A surface crowded with lysines, arginines and acidic side chains poses an awkward chemical problem. Each charge an antibody covers must give up some of its water, and the few nonpolar groups lie scattered among those charges. The site considered here is such a surface, made of helix, strand and loop on a GDP-mannose pyrophosphatase from an Omnitrophica bacterium. Every structure and outcome below is computed, and none has been measured.

Target sequence: MKKRRVLKNIIKRRRIFNGRLIKLYSQRHRFPGGYIGDLEVVIHPGAVLIVPFLKRDKIILIRQYRPVINSYIWELPAGTLDKNESPAACAKRELIEETGYSADNYKRIGFIYPAPGYTTEKIFIFEARKLKKVEADKEEDEVIRPRVFYKKEIENLLKSGRIVDAKTICALRLARVI

Starting antibody Fv: VH: EVQLVQSGAEVKKPGASVKVSCKASGYTFTKYFIYWVRQAPGQGLEWIGEIYPPKSVGNFNEKFKSRATLTVDTSTSTAYLELSSLRSEDTAVYYCARMKDDYYWGQGTLVTVSS VL: DIQMTQSPSSLSASVGDRVTITCKASQNVDIYVAWFQQKPGKAPKGLIRSGSELLSGVPSRFSGSGSGTDFTLTISSLQPEDFATYYCQQLSDSPLTFGQGTKVEIK

Predicted structure:
Amino acid sequence: MKKRRVLKNIIKRRRIFNGRLIKLYSQRHRFPGGYIGDLEVVIHPGAVLIVPFLKRDKIILIRQYRPVINSYIWELPAGTLDKNESPAACAKRELIEETGYSADNYKRIGFIYPAPGYTTEKIFIFEARKLKKVEADKEEDEVIRPRVFYKKEIENLLKSGRIVDAKTICALRLARVI
Amino acid sequence: EVQLVQSGAEVKKPGASVKVSCKASGYTFTKYFIYWVRQAPGQGLEWIGEIYPPKSVGNFNEKFKSRATLTVDTSTSTAYLELSSLRSEDTAVYYCARMKDDYYWGQGTLVTVSS
Amino acid sequence: DIQMTQSPSSLSASVGDRVTITCKASQNVDIYVAWFQQKPGKAPKGLIRSGSELLSGVPSRFSGSGSGTDFTLTISSLQPEDFATYYCQQLSDSPLTFGQGTKVEIK
């Protein structure tokens, strides 16, 4: 008889900081083998990242300003899940909002943990195909900088160190763009 | 208070089209997808599609893609489902729904297709 | 497309019984399963989101559990108003898909 209940390995969580994005906790945890220790955890609602194929060999990237590194970098469209938003809904919304395209087909191809040593963040990765241009929100379009790249261009940007966003590189590999 | 209020029941002949409305209130219409689901008599729930109101962009169940059109009017916070080339098996209650945060369903619109 | 298979398709129970309904997804849907209650002639009513979170106004006798492919709705002590049909739905992938329903009837 296997009457082993799933052990509740998280013994206690105490909130240390409640920021706009960063929800930091101290967590007492029961490890495999019975050791009990403390760690710091950033609780995150999750995110999506979309690989939007305009054509088989053409991908849309966005130019993203990242305040933390005070730089613009090339990224695939991505966004944090809203409260109680599903990954499929988020992917559809973020693609439209960040690129001005919609897609007829969305396929979830996997997920990644960007930094599981300290955050619960999980990034669901979608391919989007059969793209169509939607009517742009005039003010938002001026802020959003999408650009179409050929697969060859993306490979060259990677080799020259011009694509440095980890989730973008992972997703391009999972989608077999690179 | 969030509400989704649908248009009244319809009786149609085979081959006709029907347009069902869904008026939303109590929230920011442009922040939420509107889903369309139907239920044939004595049957389960079947997803038809959804629309993102800011861009009037729909996604469809492949089964309905050739016959269904989803639109919105953001000035009146109203979503529309149009289903063409109706058949007797399209007889169902048609629902609109919002499925983010809390879940809200319209009261349903009975569409009866009979000769 | 992800198929959602509910078990059982129907059951008979008495007031006060513990009722368990299961839902199996054909592919991993993480936690993104919702449960709905529907009474005859009425629109569906949300019960559970994200596998286990009770929606507003839902009695605490309802609970949801599971992740990945296997999900469970439990009614700890069945009440007269709980005789209805229950549906699971996955919201992880497109297209959205529902289970076939479980009818809970009075014994």

Heavy-chain residues carry the prefix H:, light-chain residues L:, and target residues none. Numbering runs sequentially along each chain, without an antibody numbering scheme.

In the starting model, the heavy chain lies against the helix bearing Lys92, Arg93, Ile96 and Glu97. The light chain meets the stretch from Asn84 to Ala88, along with Arg108, Lys122 and Phe124. This design is the current lead as the trials begin, and each trial is built on and compared with the lead of the moment.

Trial 1 makes L:Asn28→Arg + L:Tyr32→His in CDR-L1, and the pair is predicted to be very harmful. Previously L:Asn28 forms a backbone hydrogen bond with Arg108, while L:Tyr32 rests against Ser86, Pro87 and Phe124. The mutant cannot be placed reliably on the target, so its contacts are unknown. An arginine near Arg108 and a smaller, more polar ring are both plausible liabilities. The lead stands.

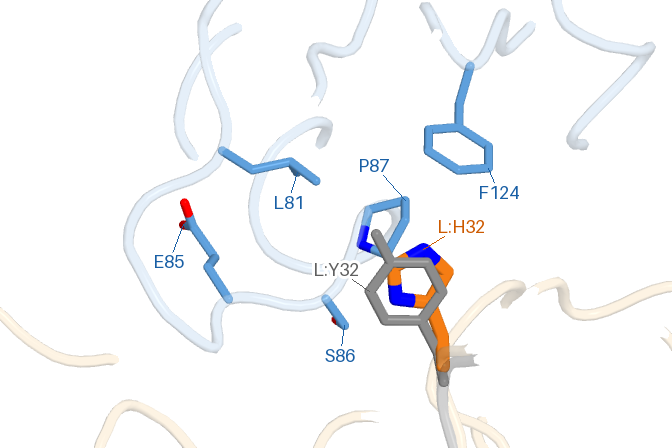
L:Tyr32→His near Ser86, Pro87 and Phe124, with the old side chain in gray, the new one in orange and the target's residues in blue. Each close-up shows one of several predicted models, with close polar atoms joined by dashes; the description keeps to bonds found in a majority of the models.

Trial 2 tests L:Ser92→Met in CDR-L3, which is predicted to be very helpful. The serine's hydrogen bonds with Arg108 and the Ala88 backbone give way to methionine contacts with Pro87, Arg108 and Phe124. Nearby, L:Tyr32 reaches Leu81, and across the interface H:Asn59 bonds to the Ala103 backbone. A flexible, nonpolar side chain probably fills space beside the proline and phenylalanine that serine is too short to occupy. This design becomes the current lead.

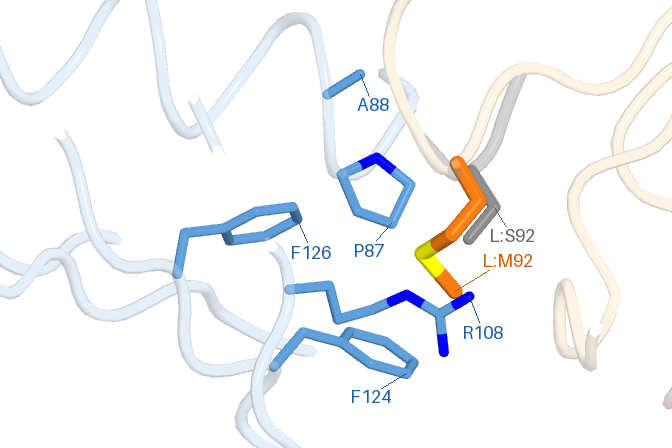
L:Ser92→Met among Pro87, Ala88, Arg108 and Phe124.

Trial 3 combines H:Tyr52→Glu + L:Tyr32→Phe, with an effect predicted to be strongly harmful. In CDR-H2, H:Tyr52 lies along Arg93 and Ile96 and hydrogen-bonds to Glu97. Glutamate keeps only the Arg93 contact and brings a negative charge close to Glu97, while H:Lys55 loses its salt bridge with Glu135. L:Phe32 retains the tyrosine's contacts with Leu81, Pro87 and Phe124, so suspicion falls mainly on the glutamate. Neither mutation is kept.

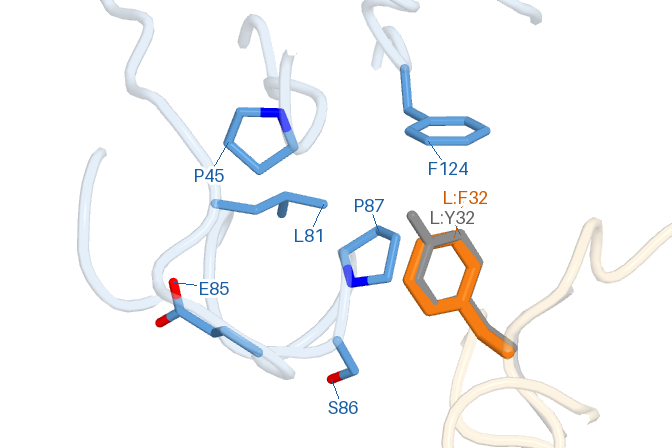
L:Tyr32→Phe beside Leu81, Pro87 and Phe124.

Trial 4 brings H:Glu50→His + L:Ser94→Asn, and the result is predicted to be severely harmful. Both original residues engage Lys92, H:Glu50 through a salt bridge from CDR-H2 and L:Ser94 through a hydrogen bond from CDR-L3. No trustworthy arrangement of the mutant complex emerges. Taking a countercharge from a partly covered lysine could be costly, although the two mutations cannot be judged separately. Both are discarded.

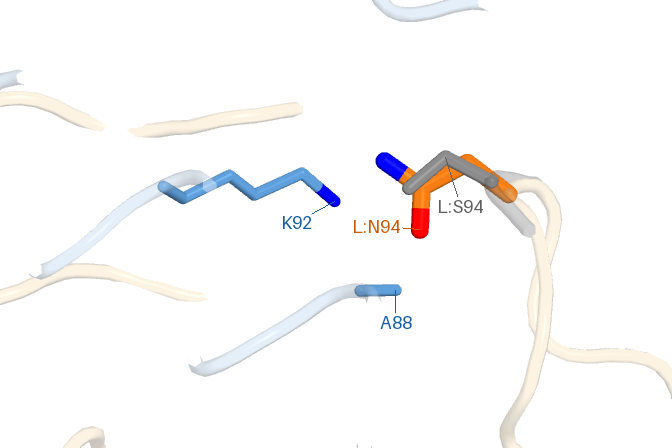
L:Ser94→Asn near Ala88 and Lys92.

In trial 5, H:Asn59→Gly in CDR-H2 is predicted to be harmless, with no clear gain. The asparagine touches Lys92 and bonds to the Ala103 backbone. Glycine does neither, and H:Phe33 also slips away from Lys92. Such a hydrogen bond may be worth little because water can serve the same backbone group. The current lead is retained.

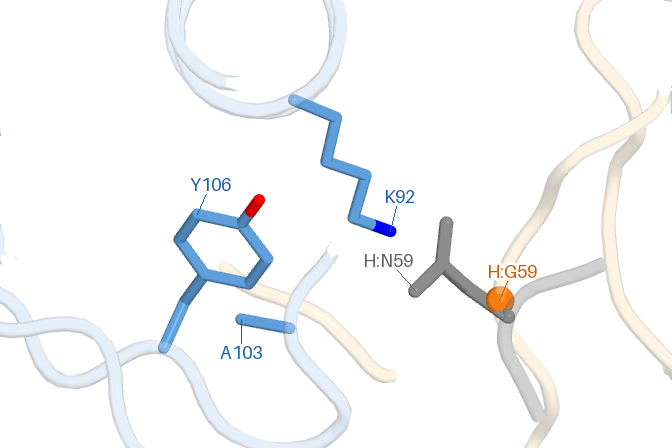
H:Asn59→Gly near Lys92, Ala103 and Tyr106.

Trial 6 pairs H:Phe33→Tyr + L:Leu96→His and is predicted to be very harmful. H:Phe33, in CDR-H1, sits snugly against Ala89, Lys92 and Arg93, whereas tyrosine only grazes them. Position L:96 in CDR-L3 just brushes Ala88 with either residue. A salt bridge from H:Lys65 to Asp104 also disappears. Both mutations add polarity where a nonpolar group may fit better, and either could be responsible. The lead is unchanged.

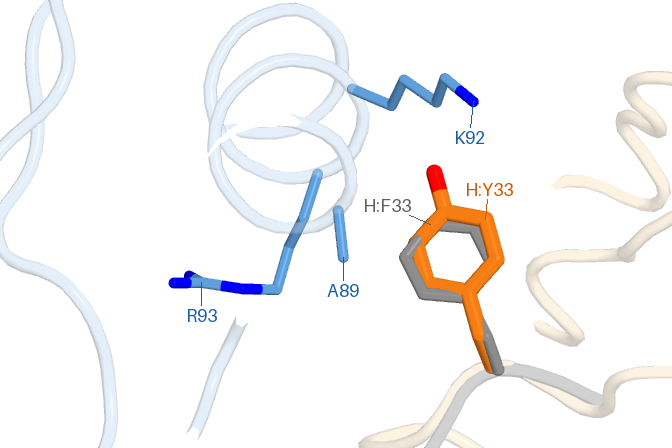
H:Phe33→Tyr against Ala89, Lys92 and Arg93.

Trial 7 introduces H:Gly58→Ala + H:Met99→Phe, a combination predicted to be helpful. Position H:58 in CDR-H2 has no lasting contact with the target before or after, and H:99 in CDR-H3 only skims Asn84 in both forms. The neighboring H:Lys100 settles against Asp82, but direct contacts explain little here. Alanine may restrict its loop's flexibility, or phenylalanine may brace CDR-H3. Both mutations pass into the new lead.

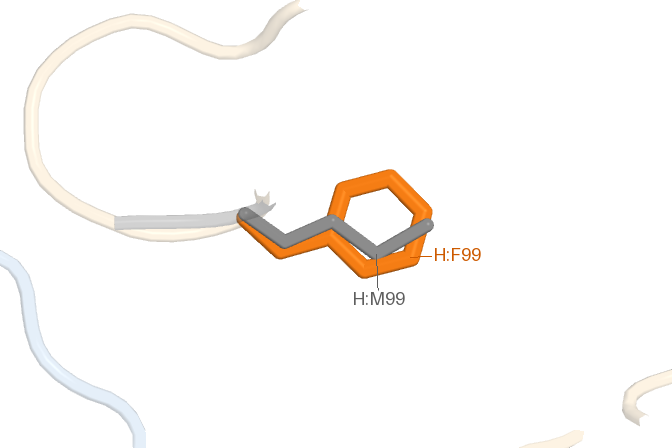
H:Met99→Phe, with no target residue close enough to be drawn.

For trial 8, H:Tyr52→Lys + H:Asp101→Pro, the change is predicted to be strongly harmful. Lysine abandons the tyrosine's contacts with Arg93, Ile96 and Glu97, and H:Phe33 loses Ala89. In CDR-H3, proline gains a backbone hydrogen bond with Asn84, which the aspartate only approaches, though it may also strain the loop. Position H:52 has now fared badly with either charge, suggesting that the tyrosine matters, but each test includes another mutation. The pair is dropped.

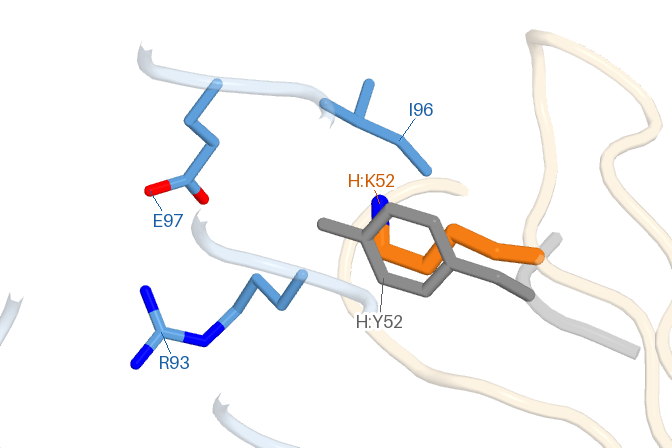
H:Tyr52→Lys near Arg93, Ile96 and Glu97.

Trial 9 is L:Asp93→Ser in CDR-L3, predicted to be harmless but no improvement. Aspartate lies against Arg108 and forms a salt bridge with it, while serine makes only glancing contact with Ala88, Tyr106, Arg108 and Phe126. The backbone bond from L:Leu91 to Ser86 goes too. The salt bridge perhaps earns little more than it costs to strip water from its charges. The lead keeps its aspartate.

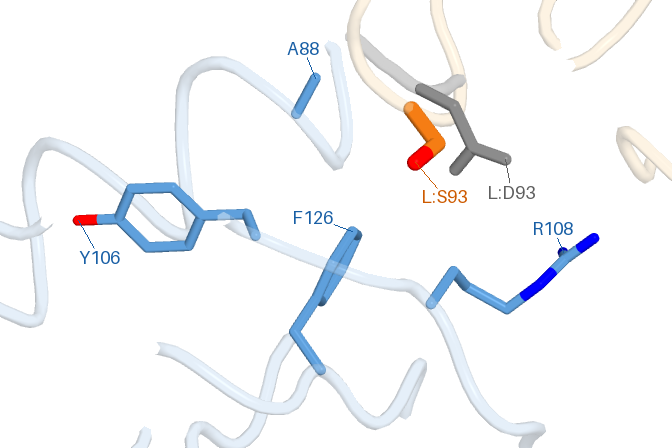
L:Asp93→Ser near Ala88, Tyr106, Arg108 and Phe126.

Trial 10 joins L:Tyr32→Phe + L:Arg49→Leu, which together are predicted to be helpful. The ring at L:32 still meets Leu81, Pro87 and Phe124. At framework position L:49, leucine gives up the arginine's hydrogen bond to Asn84 but stays against that residue. CDR-H3 gains backbone-mediated hydrogen bonds, from H:Asp101 to Lys83 and Asn84 and from H:Tyr103 to Asn84. Removing a long, positive side chain near Lys83 may let this loop dock more closely, though the credit belongs to the pair. Both enter the current lead.

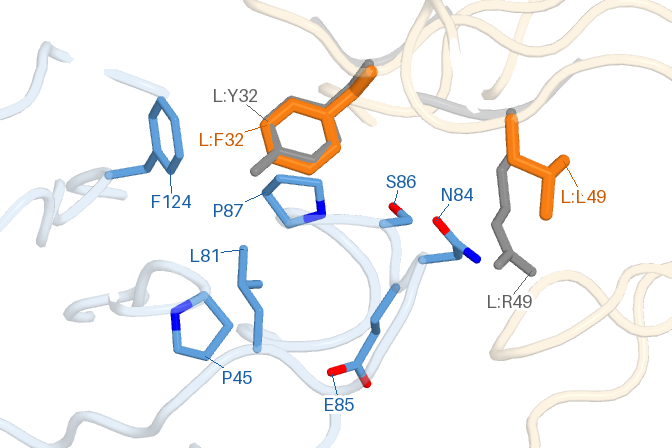
L:Tyr32→Phe + L:Arg49→Leu with Leu81, Asn84, Pro87 and Phe124.

Trial 11 makes H:Tyr35→Leu + H:Asn59→Asp and is predicted to be harmful. Leucine loses the faint touch that H:Tyr35, in CDR-H1, has with Ala89. Aspartate trades the bond to Ala103 for a salt bridge with Lys92, and H:Tyr103 lets go of Asn84. Since Lys92 already has H:Glu50 as a partner, another acid may add little. The tolerance of glycine at H:59 hints that losing H:Tyr35 contributes, without clearing the aspartate. Neither is adopted.

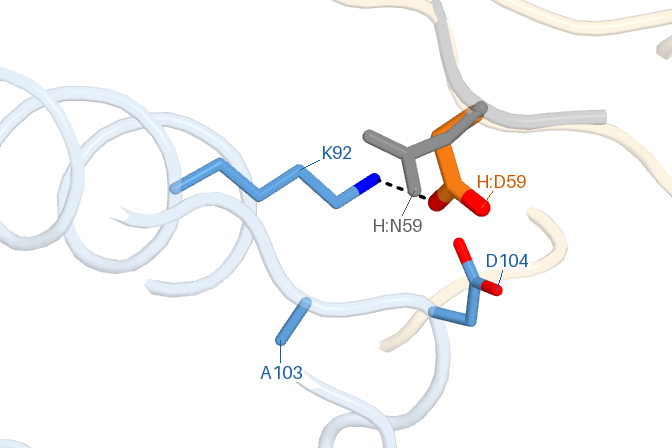
H:Asn59→Asp near Lys92, Ala103 and Asp104.

In trial 12, H:Phe33→Tyr + H:Phe99→Ala is predicted to be severely harmful. This time tyrosine preserves the contacts with Ala89 and Arg93. Alanine loses the light contact H:Phe99 has with Asn84 and Ser86, and the bonds from H:Asn59 to Ala103 and H:Tyr103 to Asn84 vanish. A cavity beneath CDR-H3 could account for this, but H:Tyr33 also features in trial 6 and remains suspect. The lead stays.

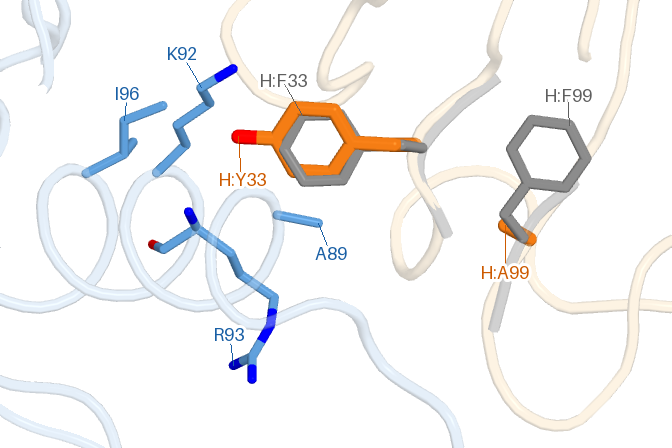
H:Phe33→Tyr + H:Phe99→Ala, with Ala89, Lys92, Arg93 and Ile96.

Trial 13 tests H:Tyr35→Ser alone, and it is predicted to be very harmful. The marginal contact with Ala89 goes, as does the H:Asn59 bond to Ala103, while H:Lys55 gains a bond to the Glu135 backbone. These shifts seem too small to explain the outcome. The tyrosine more likely supports the surrounding loops from within the antibody, a reading that also fits the leucine in trial 11. H:Tyr35 is retained.

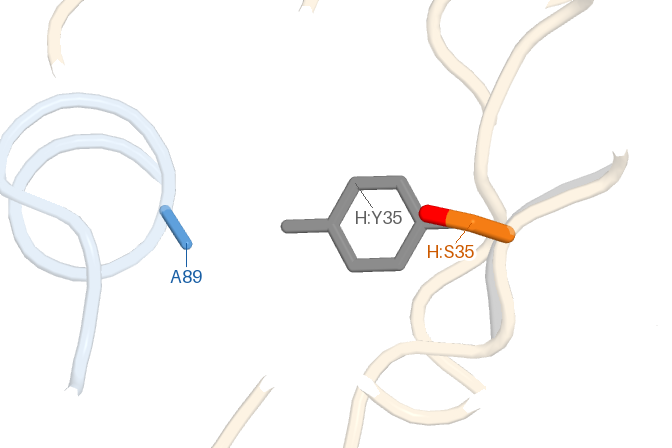
H:Tyr35→Ser near Ala89.

Trial 14 applies L:Phe32→Tyr + L:Met92→Asp, predicted to be strongly harmful. The ring at L:32 leaves Leu81 and Phe124, touching Ser86 and Pro87. Aspartate forms a salt bridge and a backbone hydrogen bond with Arg108, but forfeits methionine's contacts with Pro87 and Phe124 and its backbone bond with Ala88. Because earlier leads accommodate L:Tyr32, the aspartate is the likelier cause, its charge apparently a poor substitute for nonpolar bulk. Both mutations are rejected.

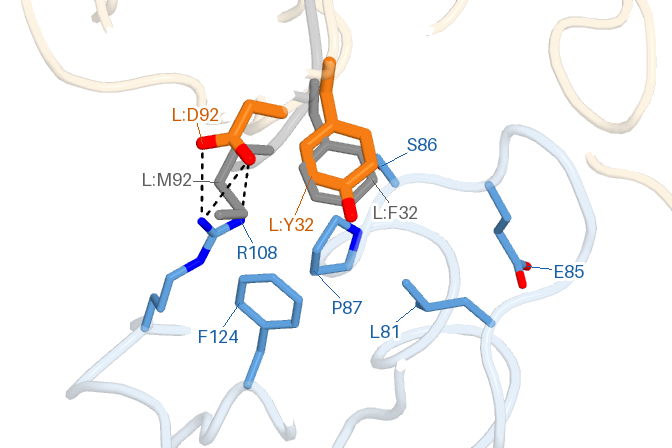
L:Phe32→Tyr + L:Met92→Asp around Leu81, Pro87, Arg108 and Phe124.

Trial 15 makes L:Phe32→Leu, and the mutation is predicted to be very harmful. Of the ring's partners Leu81, Pro87 and Phe124, leucine reaches only Pro87. L:Met92 in turn loses Pro87, and L:Asn28 its backbone bond with Arg108. Being hydrophobic is evidently not enough, and a broad, flat ring seems necessary to span this patch. The lead is kept.

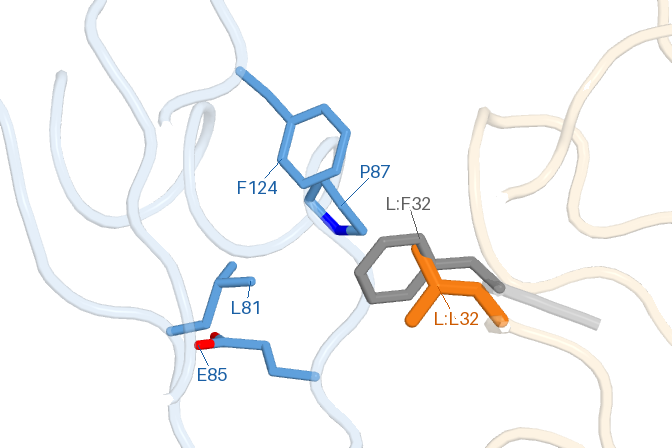
L:Phe32→Leu beside Leu81, Pro87 and Phe124.

The best design overall is the lead from trial 10, carrying H:Gly58→Ala + H:Met99→Phe + L:Tyr32→Phe + L:Arg49→Leu + L:Ser92→Met. It is predicted to bind far better than the starting antibody, and its interface is modelled with confidence.

Final sequence: VH: EVQLVQSGAEVKKPGASVKVSCKASGYTFTKYFIYWVRQAPGQGLEWIGEIYPPKSVANFNEKFKSRATLTVDTSTSTAYLELSSLRSEDTAVYYCARFKDDYYWGQGTLVTVSS VL: DIQMTQSPSSLSASVGDRVTITCKASQNVDIFVAWFQQKPGKAPKGLILSGSELLSGVPSRFSGSGSGTDFTLTISSLQPEDFATYYCQQLMDSPLTFGQGTKVEIK

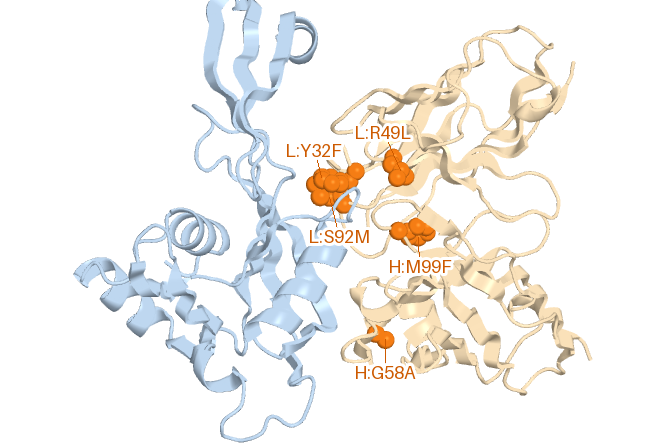
The whole final complex, with the target in pale blue, the antibody in pale orange and the side chains that differ from the start as orange spheres.

For this target, the predictions favor covering the nonpolar patch of Leu81, Pro87 and Phe124 with a phenyl ring at L:32 and methionine at L:92. These preferences have the most direct support, and they argue against leucine at the former position and small polar or acidic residues at the latter. On the helix, the models favor H:Phe33 against Ala89 and Arg93, H:Tyr52 spanning Arg93, Ile96 and Glu97, and H:Glu50 with L:Ser94 around Lys92, although all were tested only in paired mutations.

Behind the contacts, the predictions favor keeping H:Tyr35 and, less certainly, a bulky residue at H:99 together with alanine at H:58. Leucine at L:49, paired with L:Phe32, appears to suit the loop at Lys83 and Asn84. The polar contacts of H:Asn59 and L:Asp93 look dispensable. The changes to avoid are placing a charge at H:52, shrinking supporting aromatic residues and trading well-fitted nonpolar contact for an extra salt bridge.